# An antibody Fv against a Kazachstania YCII-related domain

The binder covered a mostly helical surface on a YCII-related domain-containing protein from Kazachstania, where nonpolar side chains lay among acidic and basic ones. It was an antibody Fv, made of the variable domains of a heavy chain (HC) and a light chain (LC). All structures and outcomes here were predicted by computation, and none was measured.

Target sequence: MTEWCVVVMDKPGAERKKYGSLHVTGIKPIIKAGILLSGGQINDESNPPKAVGSHLQIRADTKQDVVEMLQNDPFSRYGVWDIDNAIIYRLDCVYRERLDLTL

Starting design: VH: EVKLLESGPGLVQPSQTLSLTCTVSGFSIKDRHFSWVRQPPGKGLEWIAAIDHEDKQSYNSALKSRLSINRDTSKSQVFLKMNSLQTEDTAIYFCTRLQKLQLIIYWGPGTMVTVSS VL: DIQMTQSPPSLSASLGDKVTITCQASQDIKLFAAWYQQKPGKAPRQLIRYMEFPMLGTPSRFSGSGSGRDFSFSISNVASEDIASYYCLQLYSLWTFGAGTKLEIK

Co-folded model of the target and the binder:
């Protein structure tokens, strides 16, 4: 079983807040299934911080499985994520601390 | 979108071998999971065979001795063979693909196979 | 192979009713279940994935619930377009469909 890290930035003019609840609803099943191992929004350094993308850690057999999951997400379907420029790489995780979903 | 299209002989005789082809367009079939599902007229859905991302084949235990599933990535095709056909093998045969992480299944339109003397 | 016991085999409902279809797996399948609708002469349409999560475009009157071995599918406010056969599917180990439930409107 392979772990994949994802960095996907938002498109210019993205309506992230508008689709946030659909996105969260869509990730709940893959959290329960042990597929989404870590996730959160990427913030810029402004004050207060502004969300500019997403970070995900995903258990999958292939990179293509990860790409298809991202493509199906409401953030992709409604033009929030810049999937074409996503950074996706393999991770051999040495340590992870469990945190509960805080949304 | 993903397109799956089954093709097959339509009418075959008992004891013959069924050969079905699923042609996939819109993406590579490498590293993906495919299944065949059949439905006899007026009856329910029955899963019959699968091939996973590592080419591991799996079969419905009741039919296993008669089945073979394979694929050819270069042709974007998935194949099903079933030996020793009987009239009760008359069914619509569907090619399917699993989007594994989201548990979404894509279906072809199906192809009718009639096994008759 | 995992056995799937789906009940009832048929249902007759009036418009606006709530109906419930159940499936029981012969072992724990965790969340790896789906629900299908099939209208006469059509390919099956997936309505629910991961036991309770609707597919995009599934009307809100359709719902799934359960975990482990026991799970159900409900239609609230049954409409005439809901005339179909409904199937559960387990995808935990190989695939097994339930025998199906035919819904009719009286």

Binder residues are marked HC or LC, and unmarked residues belong to the target. Numbering is sequential along each chain and follows no antibody scheme. Each trial was built on the current lead, initially the starting design, and compared with it.

## Trial 1

HC His53→Arg in CDR-H2 was paired with LC Phe53→Ile in CDR-L2. The histidine had packed against Asp61 and Thr62, and the phenylalanine against Lys28 and Pro29. With these substitutions, the target was predicted to be held far more weakly, and the lead stayed. No reliable pose emerged. Both positions had lost a flat ring, which may have mattered, but their effects could not be separated.

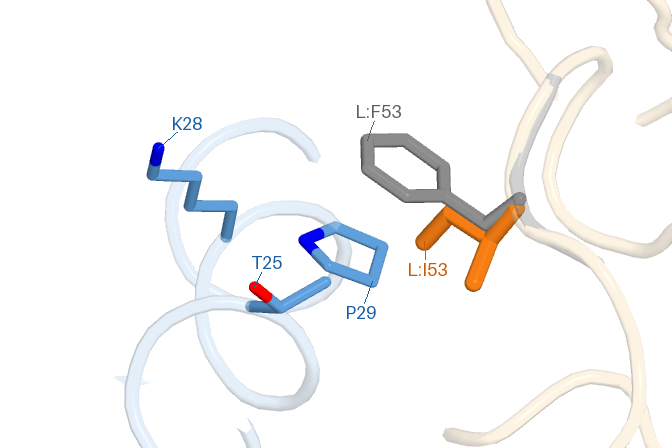
LC Phe53→Ile, overlaid on the earlier pose near Thr25, Lys28 and Pro29, with the old side chain gray, the new one orange and target residues blue. Only one of the repeated predictions is pictured each time, with dashes for its possible hydrogen bonds; the text goes by what most predictions agree on, which may be fewer bonds.

## Trial 2

HC Lys100→Tyr changed a CDR-H3 residue that formed a salt bridge with Asp61, while LC Arg49→Tyr changed a framework residue that grazed Gly26 and Pro29. This binder was modelled as binding more weakly than the current lead and was dropped. HC Tyr100 hydrogen-bonded to Asp61 and Asp65, and LC Tyr49 packed on Pro29. Neutral hydrogen bonds were probably a poor exchange for a positive charge beside these aspartates.

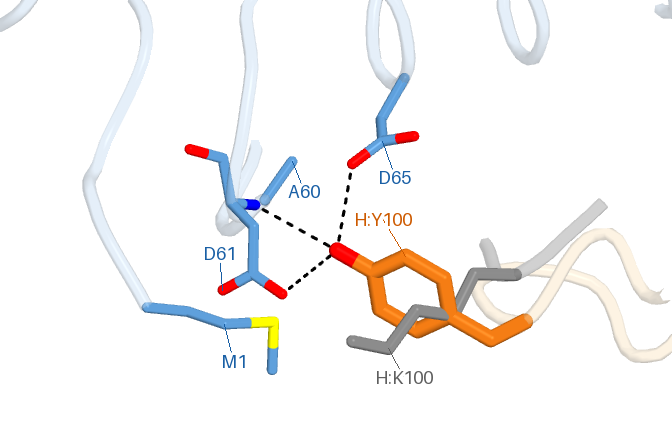
HC Lys100→Tyr beside Ala60, Asp61 and Asp65.

## Trial 3

HC Asp31→Ile altered a CDR-H1 residue resting on Thr62, and LC Glu52→Asp shortened the CDR-L2 salt-bridge partner of Lys32. Predicted engagement was comparable to that of the current lead, which was retained. The isoleucine found no lasting contact and the aspartate only brushed Lys32, while LC Phe53 gained packing on Thr25. Neither original contact appeared essential.

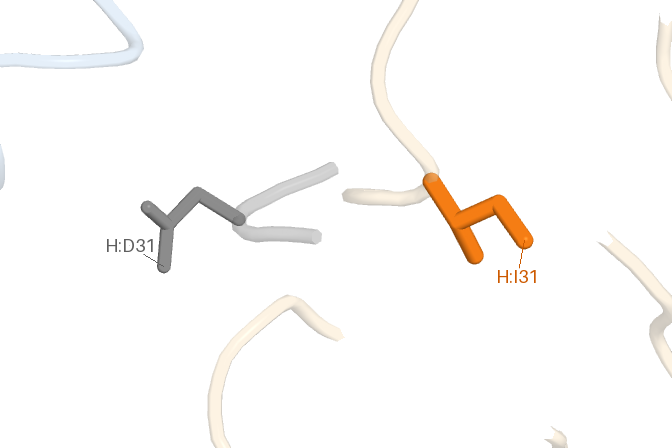
HC Asp31→Ile, with the old binder overlaid on the new pose and no target residue close enough to draw.

## Trial 4

HC Arg32→Glu came with HC Lys100→Ile. The arginine, in CDR-H1, had packed on Gln64 and paired with Glu68, while the lysine had paired with Asp61. The variant probably bound far worse, by prediction, and was discarded. It could not be placed with confidence. Removing two positive charges and adding a negative one plausibly made the heavy chain a poor match for this acidic patch.

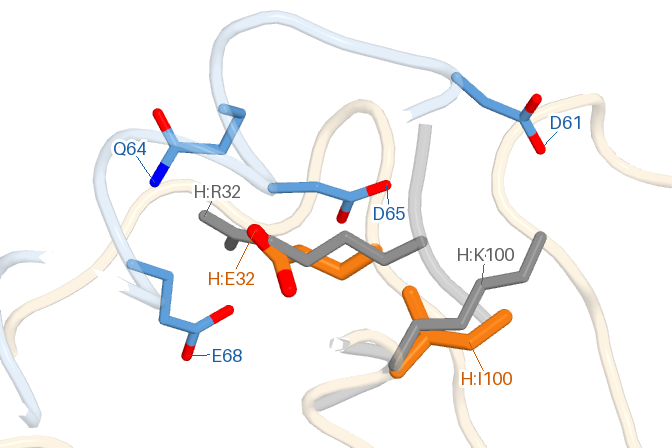
HC Arg32→Glu and HC Lys100→Ile near Asp61, Gln64, Asp65 and Glu68.

## Trial 5

LC Phe32→Leu in CDR-L1 and LC Leu56→Lys in CDR-L2 replaced residues that lightly touched Ala33 and Arg77, respectively. Were they adopted, the target was expected to be held about equally tightly, so the lead stood. The new leucine had no steady partner, and the lysine sat near the like-charged Arg77. Both sites were probably too peripheral to matter much.

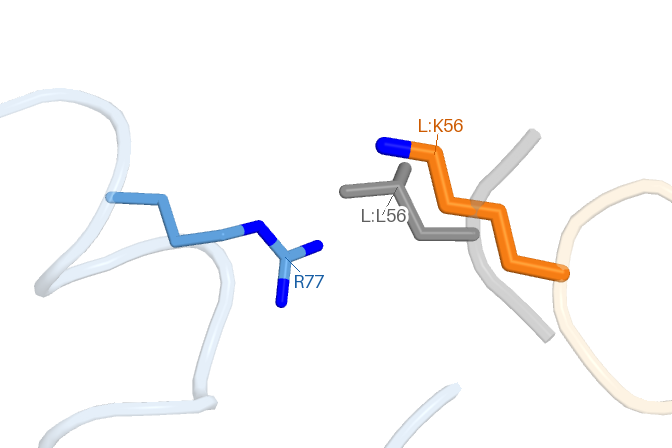
LC Leu56→Lys beside Arg77.

## Trial 6

This trial combined HC His53→Asp, LC Leu31→Gly and LC Tyr50→Asn. The histidine had lain against Asp61 and Thr62, the CDR-L1 leucine against Lys32, and the CDR-L2 tyrosine against Pro29 and Ala33. On evaluation, predicted binding was weaker than the current lead's, and the variant was set aside. HC Asp53 brought a negative charge close to Asp61, LC Gly31 lost contact, and LC Asn50 reached only Pro29. Repulsion and thinner packing likely outweighed new contacts elsewhere with Asn72 and Gly26.

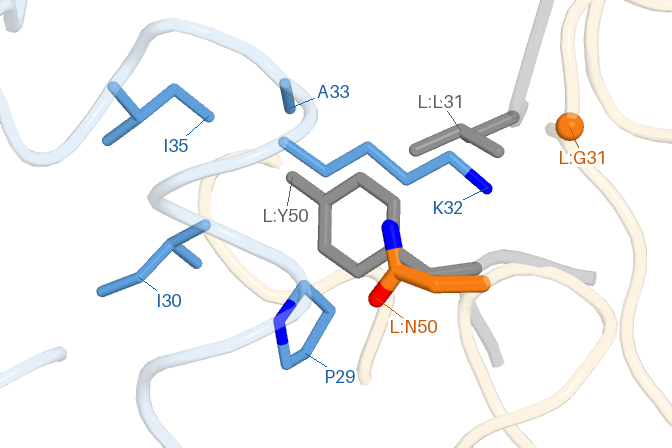
LC Tyr50→Asn and LC Leu31→Gly near Pro29, Lys32 and Ala33.

## Trial 7

HC Asp31→Ser and HC Gln102→Ala trimmed the side chains that packed on Thr62 and, from CDR-H3, on Met69. Their computed effect on engagement was about neutral, and the lead was unchanged. The serine made no steady contact, and the alanine just reached Asn72. HC 31 again seemed permissive, and HC 102 evidently tolerated a small residue.

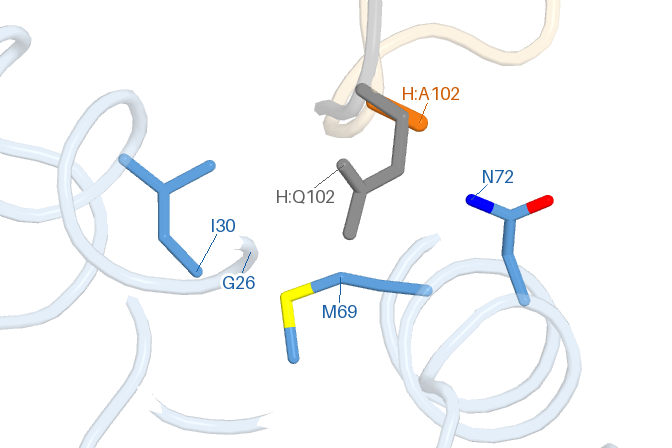
HC Gln102→Ala near Gly26, Ile30, Met69 and Asn72.

## Trial 8

HC Arg32→Tyr and LC Glu52→Phe put aromatic rings in place of the salt-bridge partners of Glu68 and Lys32. The arginine had also packed on Gln64. The variant was predicted to bind much worse and was not kept. No dependable pose was found, so contacts offered no explanation. Either ring might have fitted badly, or losing both charges together might have been too costly.

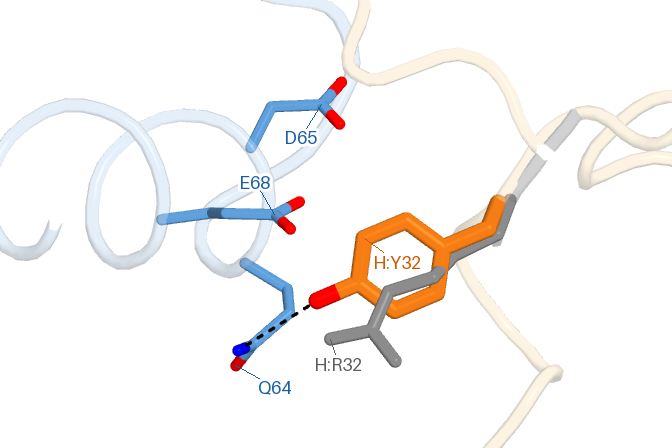
HC Arg32→Tyr near Gln64, Asp65 and Glu68.

## Trial 9

HC Arg97→His changed the CDR-H3 residue paired with Glu68, and LC Tyr50→Leu changed the ring lying on Pro29 and Ala33. Adopting them was expected to loosen the hold on the target, so the lead remained. The histidine still packed on Glu68 but offered a hydrogen bond in place of the salt bridge. The leucine kept Pro29 and lost Ala33. A largely uncharged histidine, a narrower nonpolar surface, or both could account for the decline.

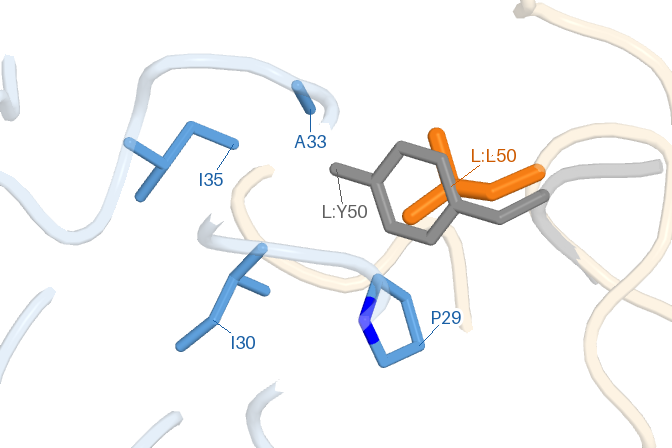
LC Tyr50→Leu near Pro29, Ile30, Ala33 and Ile35.

## Trial 10

HC Gln102→Phe enlarged the residue on Met69, while LC Tyr50→Asp put an acid in place of the ring on Pro29 and Ala33. This binder was modelled as far weaker than the current lead and was abandoned. Its placement was uncertain. The phenylalanine may have crowded the interface, and a carboxylate would be expected to suit that nonpolar patch poorly.

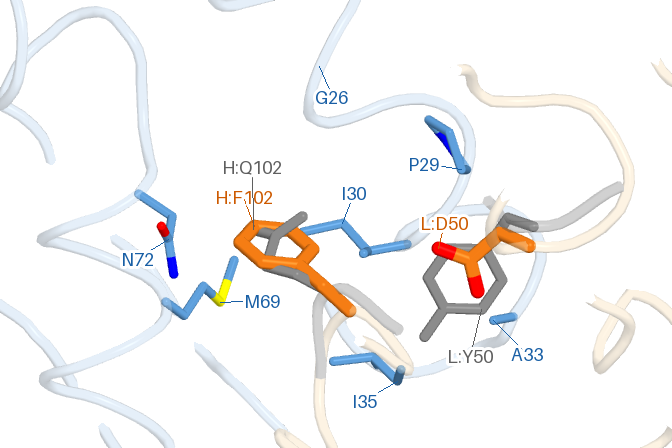
HC Gln102→Phe and LC Tyr50→Asp near Pro29, Ala33, Met69 and Asn72.

## Trial 11

HC Gln102→Lys was tried with LC Phe53→Gly. The glutamine had contacted Met69, and the phenylalanine Lys28 and Pro29. Predicted engagement fell steeply relative to the current lead, which stayed. No convincing pose resulted. Lysine may have been too long or too charged for a site beside methionine, while glycine left no side chain to cover Pro29.

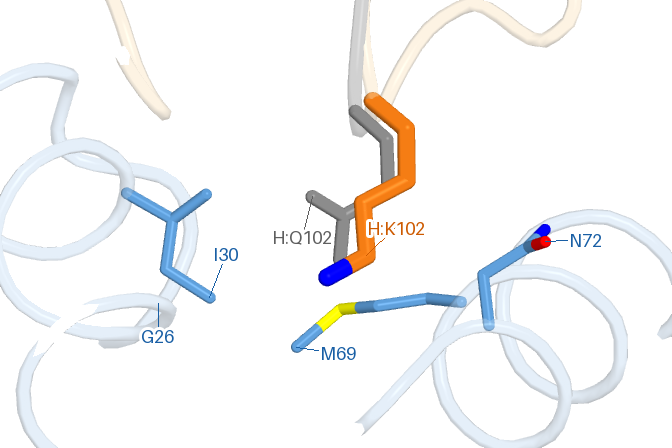
HC Gln102→Lys near Gly26, Ile30, Met69 and Asn72.

## Trial 12

The substitutions were HC Ile104→Trp, LC Leu31→Phe and LC Arg49→Ser. The CDR-H3 isoleucine had skimmed Asn72, the leucine had packed on Lys32, and the arginine had grazed Gly26 and Pro29. The variant probably bound about equally, according to the prediction, and was not carried forward. The tryptophan packed on Asn72, the phenylalanine kept Lys32, and the serine lost contact. These positions seemed accommodating, although gains and losses may have cancelled.

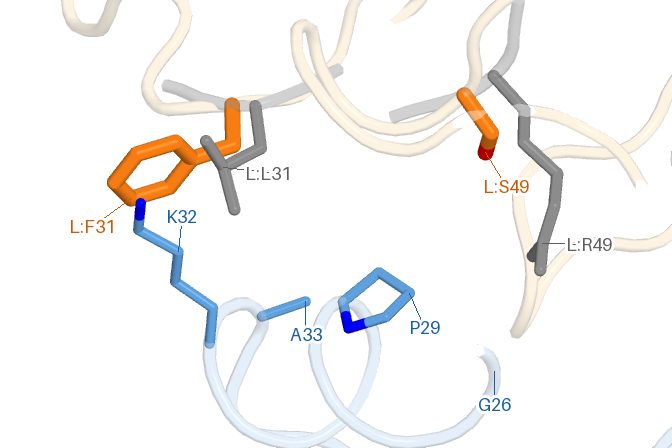
LC Leu31→Phe and LC Arg49→Ser near Gly26, Pro29, Lys32 and Ala33.

## Trial 13

HC Arg32→Phe replaced the residue that packed on Gln64 and paired with Glu68, and HC Gln102→Asn shortened the one on Met69. With both adopted, the target was predicted to be held more tightly, and this variant became the current lead. HC Phe32 kept the Gln64 packing, HC Asn102 lay against Met69 and Asn72, and LC Phe32 settled onto Ala33. The shorter amide may have allowed a snugger fit, though neither substitution was tested alone.

The salt bridge from HC 32 was thus dispensable, perhaps because HC Arg97 still served Glu68. The result in trial 8 may therefore have reflected the tyrosine hydroxyl or the accompanying LC Phe52.

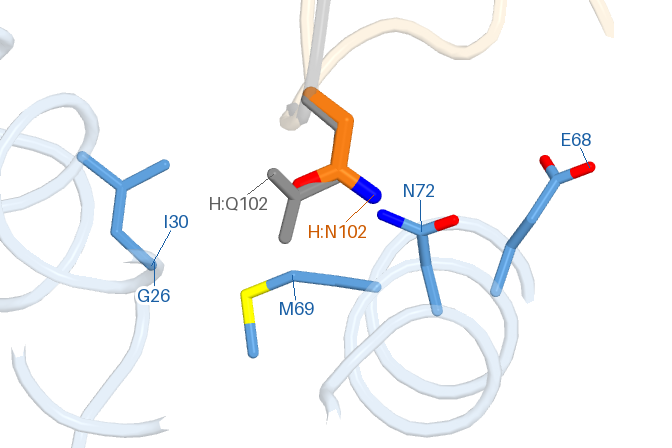
HC Gln102→Asn near Ile30, Glu68, Met69 and Asn72.

## Trial 14

HC Lys100→His and HC Ile104→Tyr replaced the salt-bridge partner of Asp61 and the residue skimming Asn72. Computed binding was weaker than that of the current lead, which was kept. The histidine only brushed Asp65, and the tyrosine had no steady contact. As in trials 2 and 4, losing the lysine's charge was a likely contributor.

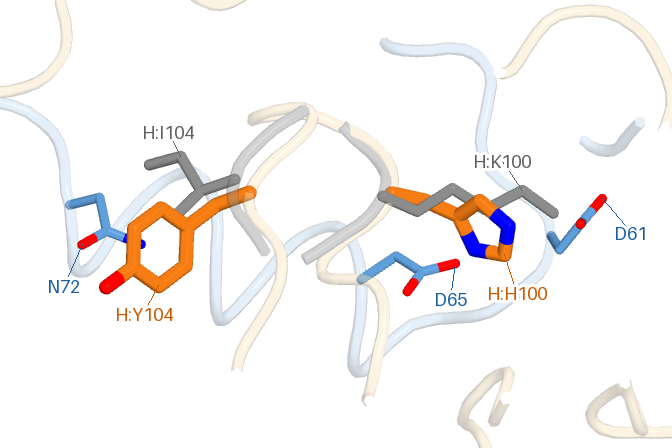
HC Lys100→His and HC Ile104→Tyr near Asp61, Asp65 and Asn72.

## Trial 15

HC Leu101→Ile changed the CDR-H3 residue packed among Ile35, Ala60, Asp65 and Met69. It came with LC Glu52→Asp, at the salt bridge to Lys32. Predicted engagement improved, and both substitutions entered the current lead.

The isoleucine contacted Ala60, Asp65 and Met69, now reached Ile30, Ile58 and Val66 as well, and made a backbone hydrogen bond to Asp65. HC Asp31 and HC His33 gained hydrogen bonds to Thr62 and Asp61, while LC Asp52 lost touch with the target. Since LC Glu52→Asp had been part of a neutral pair in trial 3, the likelier cause was a better fit of the β-branched isoleucine in this hydrophobic pocket.

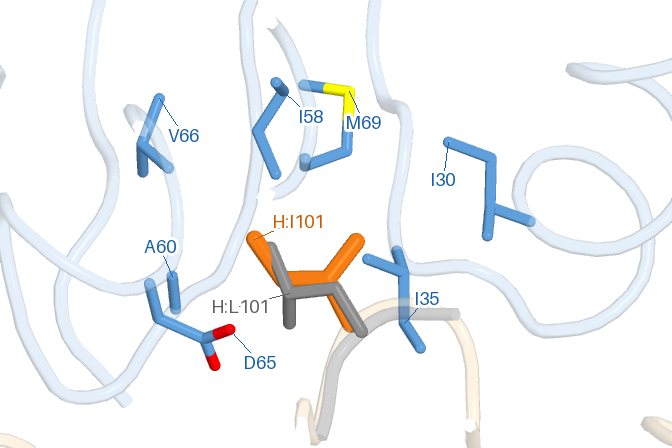
HC Leu101→Ile among Ile30, Ile35, Ile58, Ala60, Asp65, Val66 and Met69.

## Trial 16

HC Phe34→Val in CDR-H1, LC Lys30→Arg in CDR-L1 and LC Leu94→Asn in CDR-L3 all changed residues without steady target contacts. The variant probably bound better, as modelled, and became the current lead with all three substitutions. Only LC Arg30 reached the target, hydrogen-bonding to the backbone of Ala33. Elsewhere, HC Phe32 gained packing on Asp65, HC Ile101 on Ile35 and LC Leu56 on Arg77. Arginine's long reach may have helped, but the other two substitutions could have acted indirectly on loop shape.

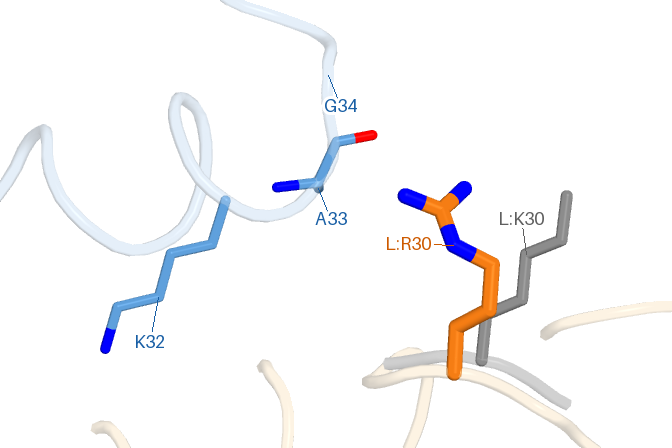
LC Lys30→Arg beside Lys32, Ala33 and Gly34.

## Trial 17

HC Ile104→Val shortened a residue barely reaching Asn72, and LC Tyr50→Ala removed the ring that now covered Pro29, Ile30 and Ala33. With these in place, the target was expected to be held far more weakly, and the lead stood. The valine lost contact and the alanine only grazed Pro29. Both LC Phe32 and LC Phe53 lost some packing, and HC Ile101 lost its backbone hydrogen bond. Because the isoleucine had touched so little, the missing tyrosine was the likelier cause.

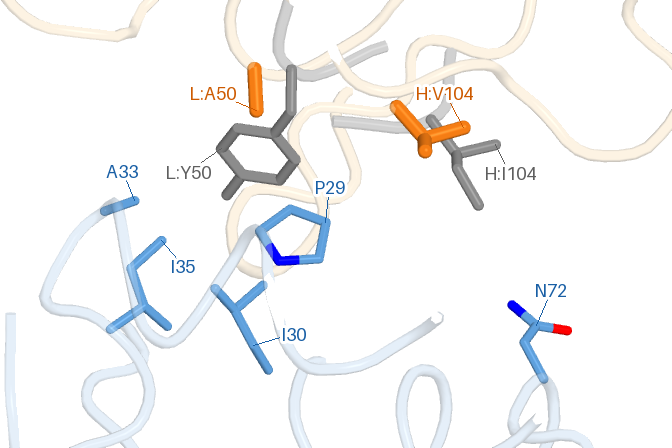
LC Tyr50→Ala and HC Ile104→Val near Pro29, Ile30, Ala33 and Asn72.

## The final design and what the target wants

The best design came from trial 16. It had a confidently modelled interface and was predicted to bind far better than the start. It carried HC Arg32→Phe, HC Phe34→Val, HC Leu101→Ile, HC Gln102→Asn, LC Lys30→Arg, LC Glu52→Asp and LC Leu94→Asn.

Final design: VH: EVKLLESGPGLVQPSQTLSLTCTVSGFSIKDFHVSWVRQPPGKGLEWIAAIDHEDKQSYNSALKSRLSINRDTSKSQVFLKMNSLQTEDTAIYFCTRLQKINLIIYWGPGTMVTVSS VL: DIQMTQSPPSLSASLGDKVTITCQASQDIRLFAAWYQQKPGKAPRQLIRYMDFPMLGTPSRFSGSGSGRDFSFSISNVASEDIASYYCLQLYSNWTFGAGTKLEIK

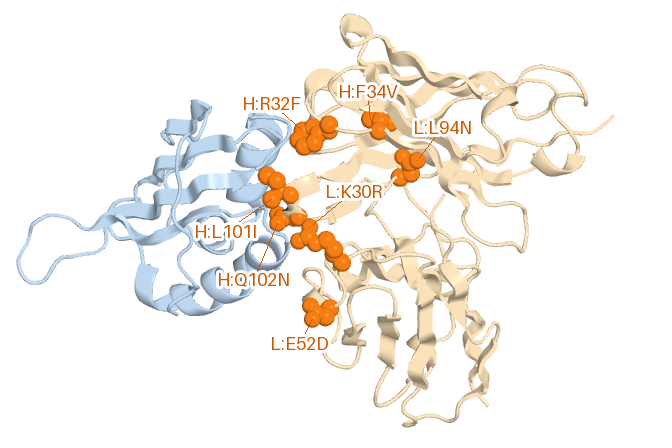
The final complex, with the target pale blue, the binder pale orange and side chains that differ from the start as orange spheres.

The predictions favored a branched hydrophobic anchor, HC Ile101, in the pocket lined by Ile30, Ile35, Ile58, Ala60, Val66 and Met69. Around it, they favored positive charges at HC Lys100 and HC Arg97, facing Asp61 and Glu68, with HC Gln99 hydrogen-bonding to Asp65. Rings suited the neighboring sites, with HC Phe32 on Gln64, Asp65 and Glu68, and HC His53 on Asp61 and Thr62.

On the light chain, the predictions favored aromatic cover of the helix around Pro29 by LC Tyr50 and LC Phe53, with LC Arg30 reaching the Ala33 backbone. Every variant that replaced either ring fared worse, though always alongside other substitutions. HC 31 appeared tolerant, and the salt bridge to Lys32 was unnecessary.

The predictions argued against adding acids at HC 32 or HC 53, removing the charge at HC 97 or HC 100, and giving up either light-chain ring. At HC 102, they favored a compact side chain such as asparagine over a bulky or positively charged one.